Reading substitutions in a minibinder against a heptose phosphatase

The target is D,D-heptose 1,7-bisphosphate phosphatase from Lentisphaerota: MNKAFFLDRDGVVNVEVDYLSDPGQVVIIPGVPEALKLLKQHGFKTIVVTNQSGVARGMYSEADVLAVHRRIRELLAGDGAEIDDFFYCLHHEKYSGPCNCRKPAPGMLLEAAKKYEIDCPHSVMVGDRLSDIAAGRAAGCGKVYLVKTGYGCEVIRNSDVSGIPVAEDLLDAVRQYLGSPEP

The starting binder has 72 residues: QPPYTPAQQRQDDKIINFAVKQLLEELGAGGRSPELYQRLFEIFRRIFRRLRHNREAYRELLRFLVGDDDDR

Predicted starting complex, target first:
Amino acid sequence: MNKAFFLDRDGVVNVEVDYLSDPGQVVIIPGVPEALKLLKQHGFKTIVVTNQSGVARGMYSEADVLAVHRRIRELLAGDGAEIDDFFYCLHHEKYSGPCNCRKPAPGMLLEAAKKYEIDCPHSVMVGDRLSDIAAGRAAGCGKVYLVKTGYGCEVIRNSDVSGIPVAEDLLDAVRQYLGSPEP
Amino acid sequence: QPPYTPAQQRQDDKIINFAVKQLLEELGAGGRSPELYQRLFEIFRRIFRRLRHNREAYRELLRFLVGDDDDR
């Protein structure tokens, strides 16, 4: 069984620009390459799980989503870092009907867990929105983190986040987790 | 603060196109007048340009026009 960090894409890996579809606009958040290298050094799989309803809304295409993911891999590789896989949901109930993959549902995390034999109780979800936290908990992740990058500060200001561990960014979340005793 | 780039304009235009189409459909005017579409598009373009540099106002505009994408 493998352990993993499940990562939201926008606001956690790359800078949030709202409905990102142009690879030229991809900016990696400072500290993310270091965080990914630490995770690899400690034997974690790194799996992106992202809602991309811009496709269901007709704003951009699946090809655009894939081009963004290729650009993210390229930029990370330039810093010696990598992501093991990307899972994405192109659906939205209003525009394409119901699905099992759109966060807060755990479908993307569960699919990744099946593919990579992931031990979810010893795995972590990191996101910038409450739907990320809910998806991680629904998948049975042993730990969740809400980061302040992306929409995280807005979420903290506008919602009750008591009982949710908070980190400044992905690197801080990784450092908090690795500095904690395992149960 | 950085100037509004062609890439930012292209991304905003995709959101604006979606929002104008939704508005026209709600008003029962979908596909009825290309001139009305164009006028609404230009109005929204001016609004986006004014608000883009205020991150909180921009995010509120998106929430109003498109809805909260990740809470569901």

The target site includes a loop carrying Asp18, Tyr19 and Asp22, nearby Gln25 and Met59, a basic group of Arg57, Arg102 and Arg129, and a helix bearing Tyr151 and Glu154. The binder meets it with its first and third helices and an acidic tail. Every structure and binding effect here is computed by a prediction model, not measured. Each candidate is built on the current lead and compared with it, and residues are the binder's unless assigned to the target.

What happens with isoleucine in place of Phe18, phenylalanine in place of Asp68 and glutamate in place of Arg72? Phe18 lies against target Arg57, Met59 and Tyr95, while the two tail residues have no lasting partner.

Prediction: The modelled interaction gets much weaker, with no reliable placement of the binder. Lost aromatic packing or an altered tail could be responsible.

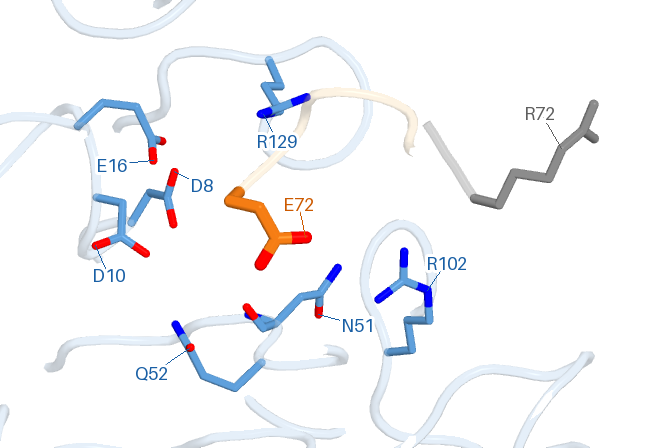
Glutamate (new, orange) in place of Arg72 (old, gray), overlaid on the earlier pose near target Asp8, Glu16 and Arg129 (blue). Here and below, any dashes link polar atoms that lie close in one sampled model; the text counts only contacts that most of the models share.

What about arginine in place of Phe18 and phenylalanine in place of Val66? Phe18 has the same partners, and Val66, on the third helix, touches target Tyr19, Arg57 and Met59.

Prediction: The modelled interaction gets stronger, making this the current lead. Arg18 hydrogen-bonds to the backbone of target Arg57, and both new residues rest on target Met59. The pair may add a polar anchor while keeping that greasy side chain covered.

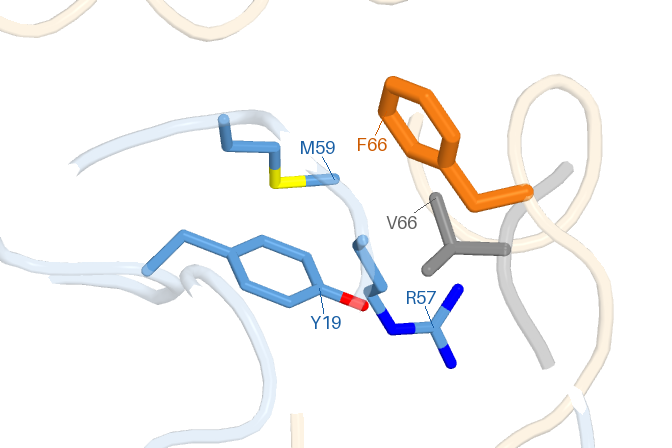
Phenylalanine in place of Val66, with target Tyr19, Arg57 and Met59.

How does the binder fare with histidine in place of Gln8 and alanine in place of Asp71? Gln8, on the first helix, touches target Gln25, and Asp71 forms a salt bridge with target Arg129.

Prediction: A weaker modelled interaction results. His8 hydrogen-bonds to target Gln25, but Ala71 only grazes its neighbours, so the lost charge pair may outweigh the gain.

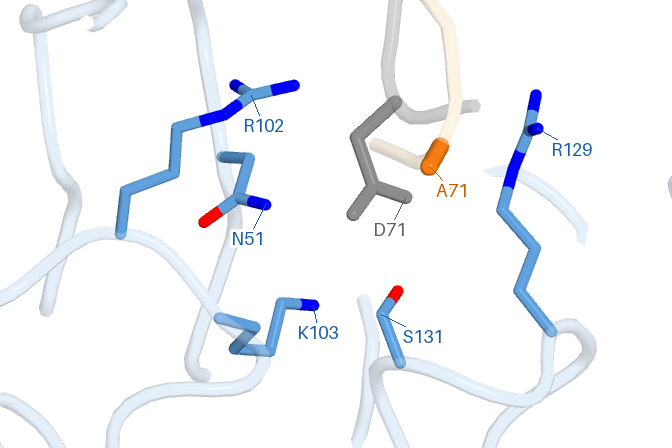
Alanine in place of Asp71, near target Arg102 and Arg129.

What follows from leucine in place of both Lys14 and Glu56, with glutamate in place of Asp71? Lys14 pairs with target Asp64, Glu56 brushes target Arg157, and Asp71 pairs with target Arg129.

Prediction: The modelled interaction becomes much weaker and the pose uncertain. Leucine cannot replace the lysine's salt bridge, and the longer acid may fit poorly.

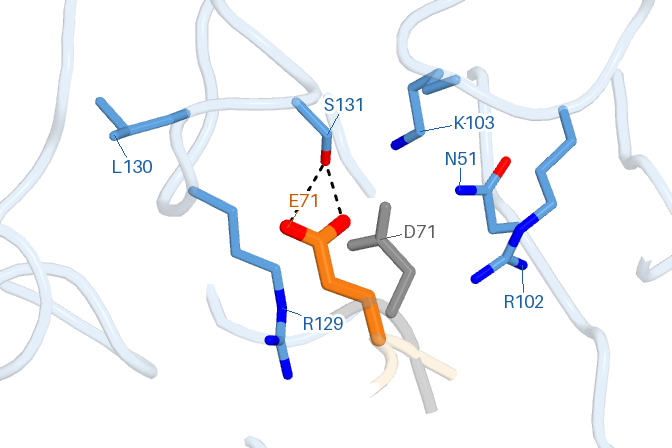
Glutamate in place of Asp71, near target Arg102 and Arg129.

What do isoleucine in place of Ala7 and glutamate in place of Asp69 do? Ala7 sits against target Gly24 and Gln25, while Asp69 lies loosely among the target's arginines.

Prediction: The modelled interaction weakens, although Glu69 bonds to target Tyr19, Ser53 and Arg57. Ile7 touches target Asp22 and Gln25, and Gln11 loses hydrogen bonds to target Tyr19 and Ser21, suggesting that added bulk displaces the first helix.

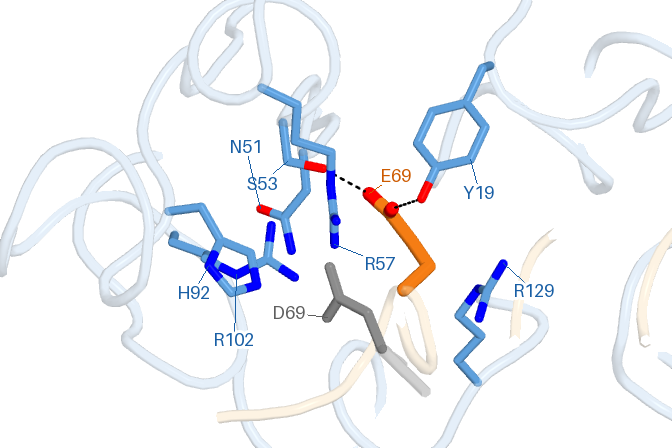
Glutamate in place of Asp69, with target Tyr19, Ser53 and Arg57.

What if phenylalanine stands in place of Leu62 and leucine in place of Asp69? Leu62, on the third helix, rests on target Asp18 and Tyr19, and Asp69 skims the basic group.

Prediction: No dependable pose emerges, and the modelled interaction is much weaker. The ring may crowd the target loop, or leucine may suit its charged surroundings poorly.

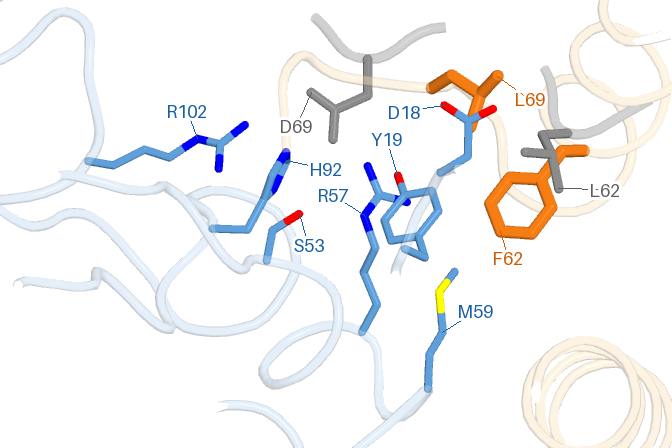
Leucine in place of Asp69 and phenylalanine in place of Leu62, near target Asp18, Tyr19 and Arg57.

What comes of glutamate in place of Gln8 and tryptophan in place of Arg18? Gln8 touches target Gln25, while Arg18 bonds to the backbone of target Arg57 and lies over Gly58 and Met59.

Prediction: The modelled interaction gets much weaker, leaving the placement unsettled. Exchanging a flexible cation for a rigid ring may contribute, though the substitutions cannot be separated.

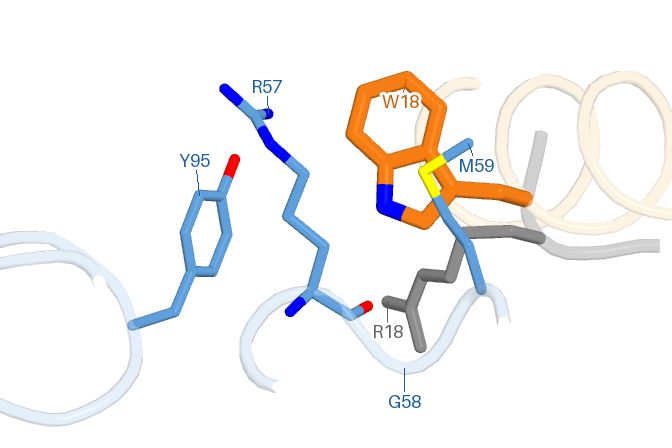
Tryptophan in place of Arg18, near target Arg57, Gly58 and Met59.

How do lysine in place of Arg63 and proline in place of Asp71 compare? The old residues form salt bridges with target Glu154 and Arg129, respectively.

Prediction: This candidate's modelled interaction is weaker. Lys63 keeps its bridge, but Pro71 lies against target Tyr19 and the tail changes partners. Losing the acid at 71 again seems a plausible cost.

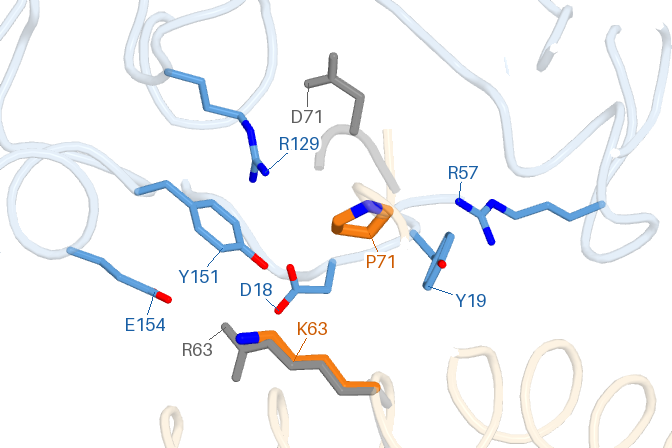
Proline in place of Asp71 and lysine in place of Arg63, with the old binder overlaid on the new pose near target Tyr19, Arg129 and Glu154.

What is the effect of glutamate in place of Gln8 and aspartate in place of Asn54? Gln8 touches target Gln25, and Asn54, in a loop, has no regular partner.

Prediction: The modelled interaction is essentially unchanged, and the current lead stays. Glu8 keeps the contact and Asp54 makes no lasting one. Glutamate at 8 thus seems tolerable, casting suspicion on its earlier companion, tryptophan.

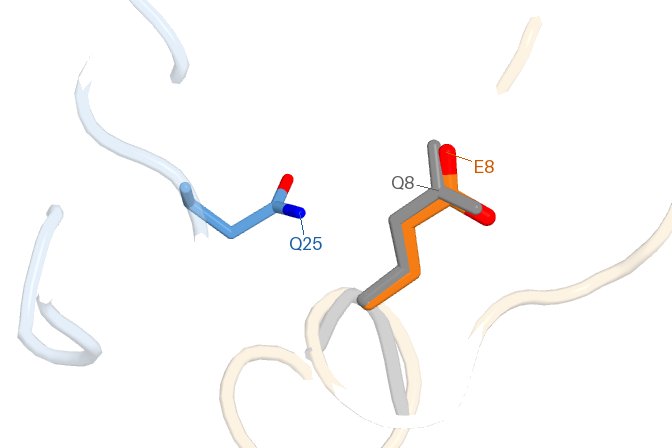
Glutamate in place of Gln8, beside target Gln25.

What happens with serine in place of Ala7, asparagine in place of Gln11 and alanine in place of Arg72? Ala7 touches target Gly24 and Gln25, Gln11 hydrogen-bonds along the target backbone at Tyr19, Ser21 and Asp22, and Arg72 leans on target Tyr19.

Prediction: The modelled interaction strengthens, and all three substitutions enter the current lead. Ser7 hydrogen-bonds to target Asp22 and Gln25, Asn11 preserves the backbone bonds, and Ala72 bonds backbone to backbone with target Tyr19. Asp69 also gains hydrogen bonds. Smaller residues at 11 and 72 may allow a closer fit, but none can be credited alone.

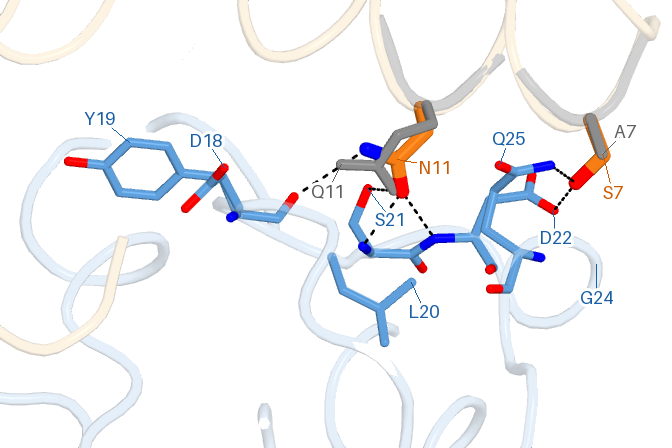
Asparagine in place of Gln11 and serine in place of Ala7, along target Tyr19, Ser21, Asp22 and Gln25.

What about lysine in place of Arg59 and arginine in place of Leu62? Arg59, on the third helix, engages target Tyr151 and Glu154, while Leu62 rests on target Asp18 and Tyr19.

Prediction: A much weaker modelled interaction leaves no trustworthy pose. Lysine lacks arginine's flat, bond-rich tip, and a long charged residue may pack poorly at 62.

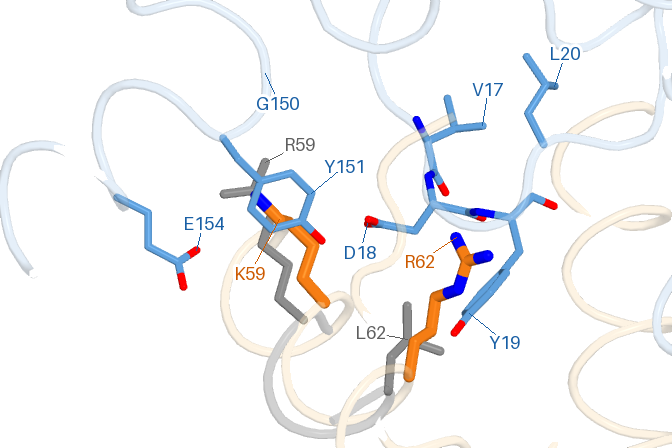
Lysine in place of Arg59 and arginine in place of Leu62, overlaid on the earlier pose near target Tyr19, Tyr151 and Glu154.

How does the binder respond to histidine in place of Thr5, valine in place of Gln22 and glutamate in place of Asp70? Thr5 grazes target Gln25, Gln22 has no stable partner, and Asp70 bonds to target Arg129 and Ser131.

Prediction: The modelled interaction gets much weaker. His5 and Val22 make no lasting contact, Glu70 only brushes target Arg129, and Ser7 and Asp69 lose hydrogen bonds. Side-chain length may matter at 70 even when charge is kept.

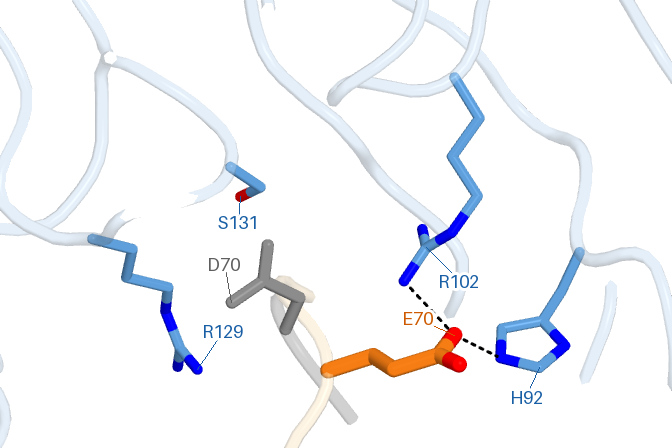
Glutamate in place of Asp70, near target Arg129 and Ser131.

What follows from tryptophan in place of Arg59 and arginine in place of Phe66? Arg59 engages target Tyr151 and Glu154, and Phe66 covers target Met59.

Prediction: The pose becomes unreliable and the modelled interaction much weaker. Tryptophan cannot form a salt bridge, and Arg66 may be repelled by target Arg57.

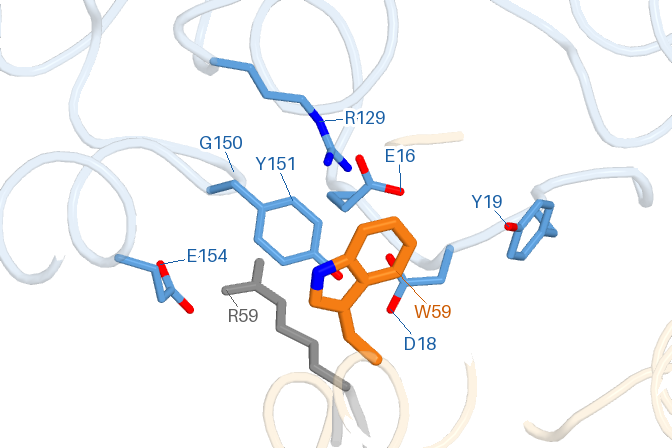
Tryptophan in place of Arg59, near target Tyr151 and Glu154.

What results from valine in place of Arg10, glutamine in place of Leu62 and arginine in place of Phe66? Arg10 pairs with target Asp22, while Leu62 and Phe66 cover target Tyr19 and Met59, respectively.

Prediction: The modelled interaction weakens greatly, without a credible pose. Removing a salt bridge and hydrophobic packing together probably costs too much.

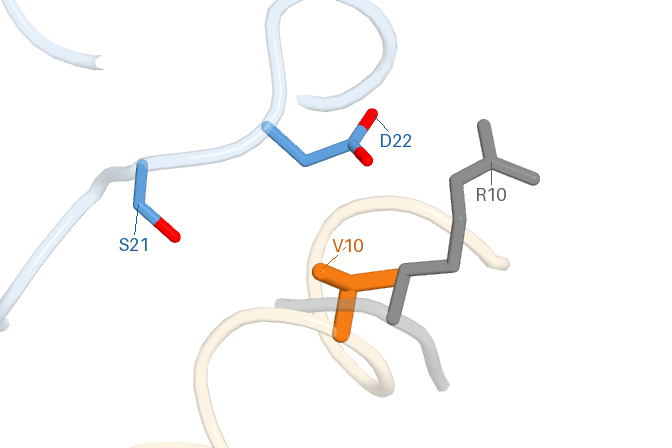
Valine in place of Arg10, overlaid on the earlier pose beside target Ser21 and Asp22.

What if the original residues return, with valine in place of Phe66 and arginine in place of Ala72? Phe66 covers target Met59, and Ala72 bonds to the backbone of target Tyr19.

Prediction: The modelled interaction gets weaker. Val66 still touches target Met59, but Arg72 makes only glancing contacts, and Asp70 and Asp71 lose hydrogen bonds. The large terminal residue may unsettle the tail.

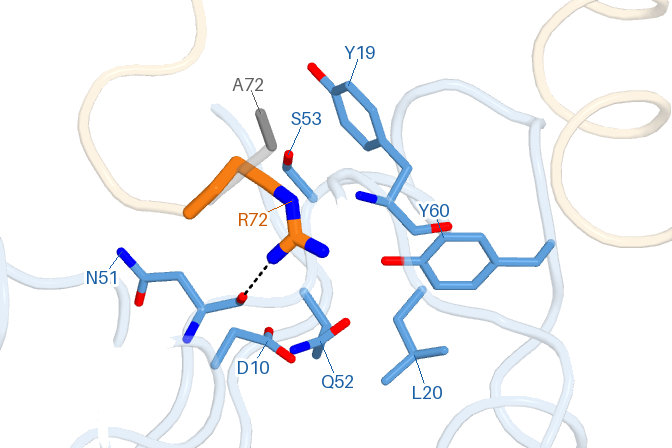
Arginine in place of Ala72, with the old binder overlaid on the new pose near target Tyr19, Asn51 and Ser53.

What do tryptophan in place of Arg18 and arginine in place of Ala72 do? Arg18 lies over target Gly58 and Met59, and Ala72 against target Tyr19.

Prediction: The outcome is a weaker modelled interaction. Trp18 bonds to the backbone of target Arg57, so the ring can be accommodated. Arg72 approaches target Arg129 and Asp69 loses hydrogen bonds, suggesting that repulsion disturbs the tail.

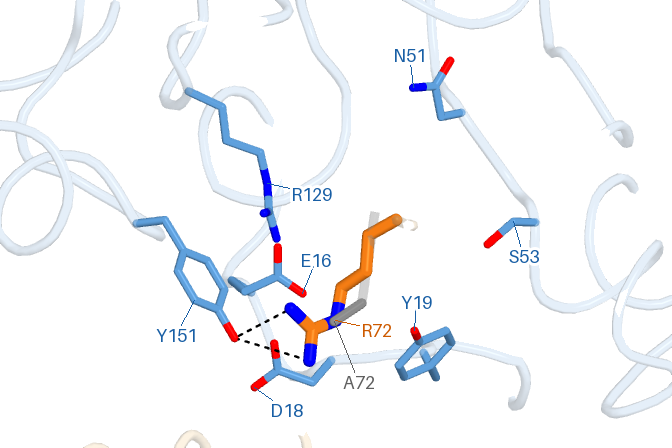
Arginine in place of Ala72, near target Tyr19 and Arg129.

What comes of alanine in place of Gln8 and asparagine in place of Asp69? Gln8 touches target Gln25, while Asp69 bonds to target Tyr19 and Ser53 and pairs with target Arg57 and Arg102.

Prediction: The modelled interaction gets stronger, giving a new current lead. Ala8 hardly reaches target Gln25. Asn69 hydrogen-bonds to target Asp18, and Asp70 trades its bridge to target Arg129 for bridges to Arg57 and Arg102. A neutral amide can donate a hydrogen bond to an acid that aspartate would repel, which may let the tail resettle, though Ala8 could contribute too.

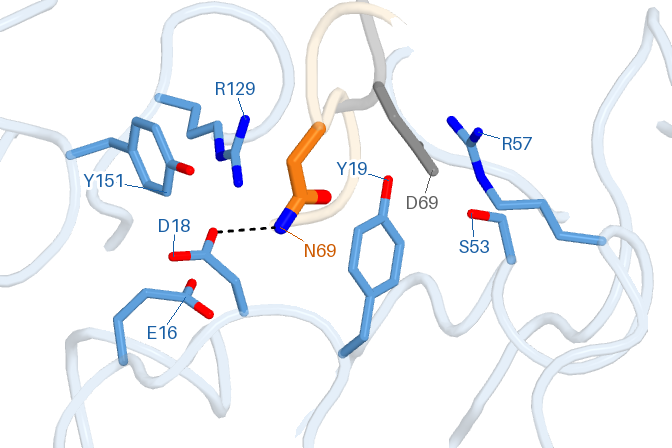
Asparagine in place of Asp69, with target Asp18, Tyr19 and Arg129.

This candidate is the best overall, with a confidently modelled interface and a predicted interaction much stronger than at the start. It carries Ser7, Ala8, Asn11, Arg18, Phe66, Asn69 and Ala72: QPPYTPSAQRNDDKIINRAVKQLLEELGAGGRSPELYQRLFEIFRRIFRRLRHNREAYRELLRFLFGDNDDA

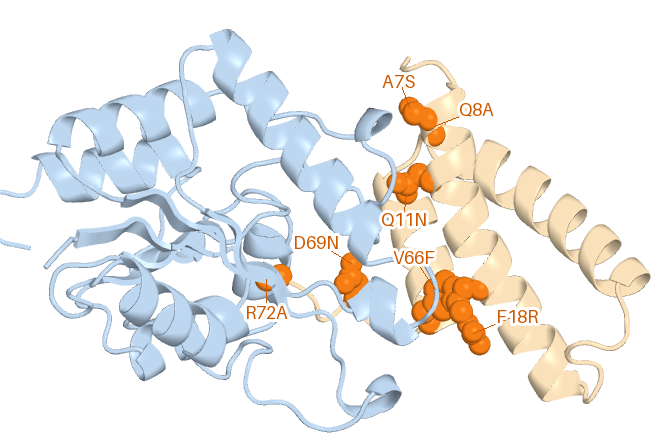
The final complex, with the target pale blue, the binder pale orange and changed side chains as orange spheres.

The predictions favor small polar residues at 7 and 11, bonding along the target from Tyr19 to Gln25, while position 8 seems more permissive. They favor Arg10, Lys14, Arg59 and Arg63 facing target Asp22, Asp64, Asp18 and Glu154, respectively. Leu62 and Phe66 supply hydrophobic cover for target Tyr19 and Met59, with Arg18 reaching the backbone of target Arg57. In the tail they favor a neutral amide at 69, short acids at 70 and 71 for the target's arginines, and a small residue at 72. They disfavor bulk at 7, replacing Leu62, arginine at 66 or 72, and longer tail acids. Because substitutions always came in groups, each preference remains an inference.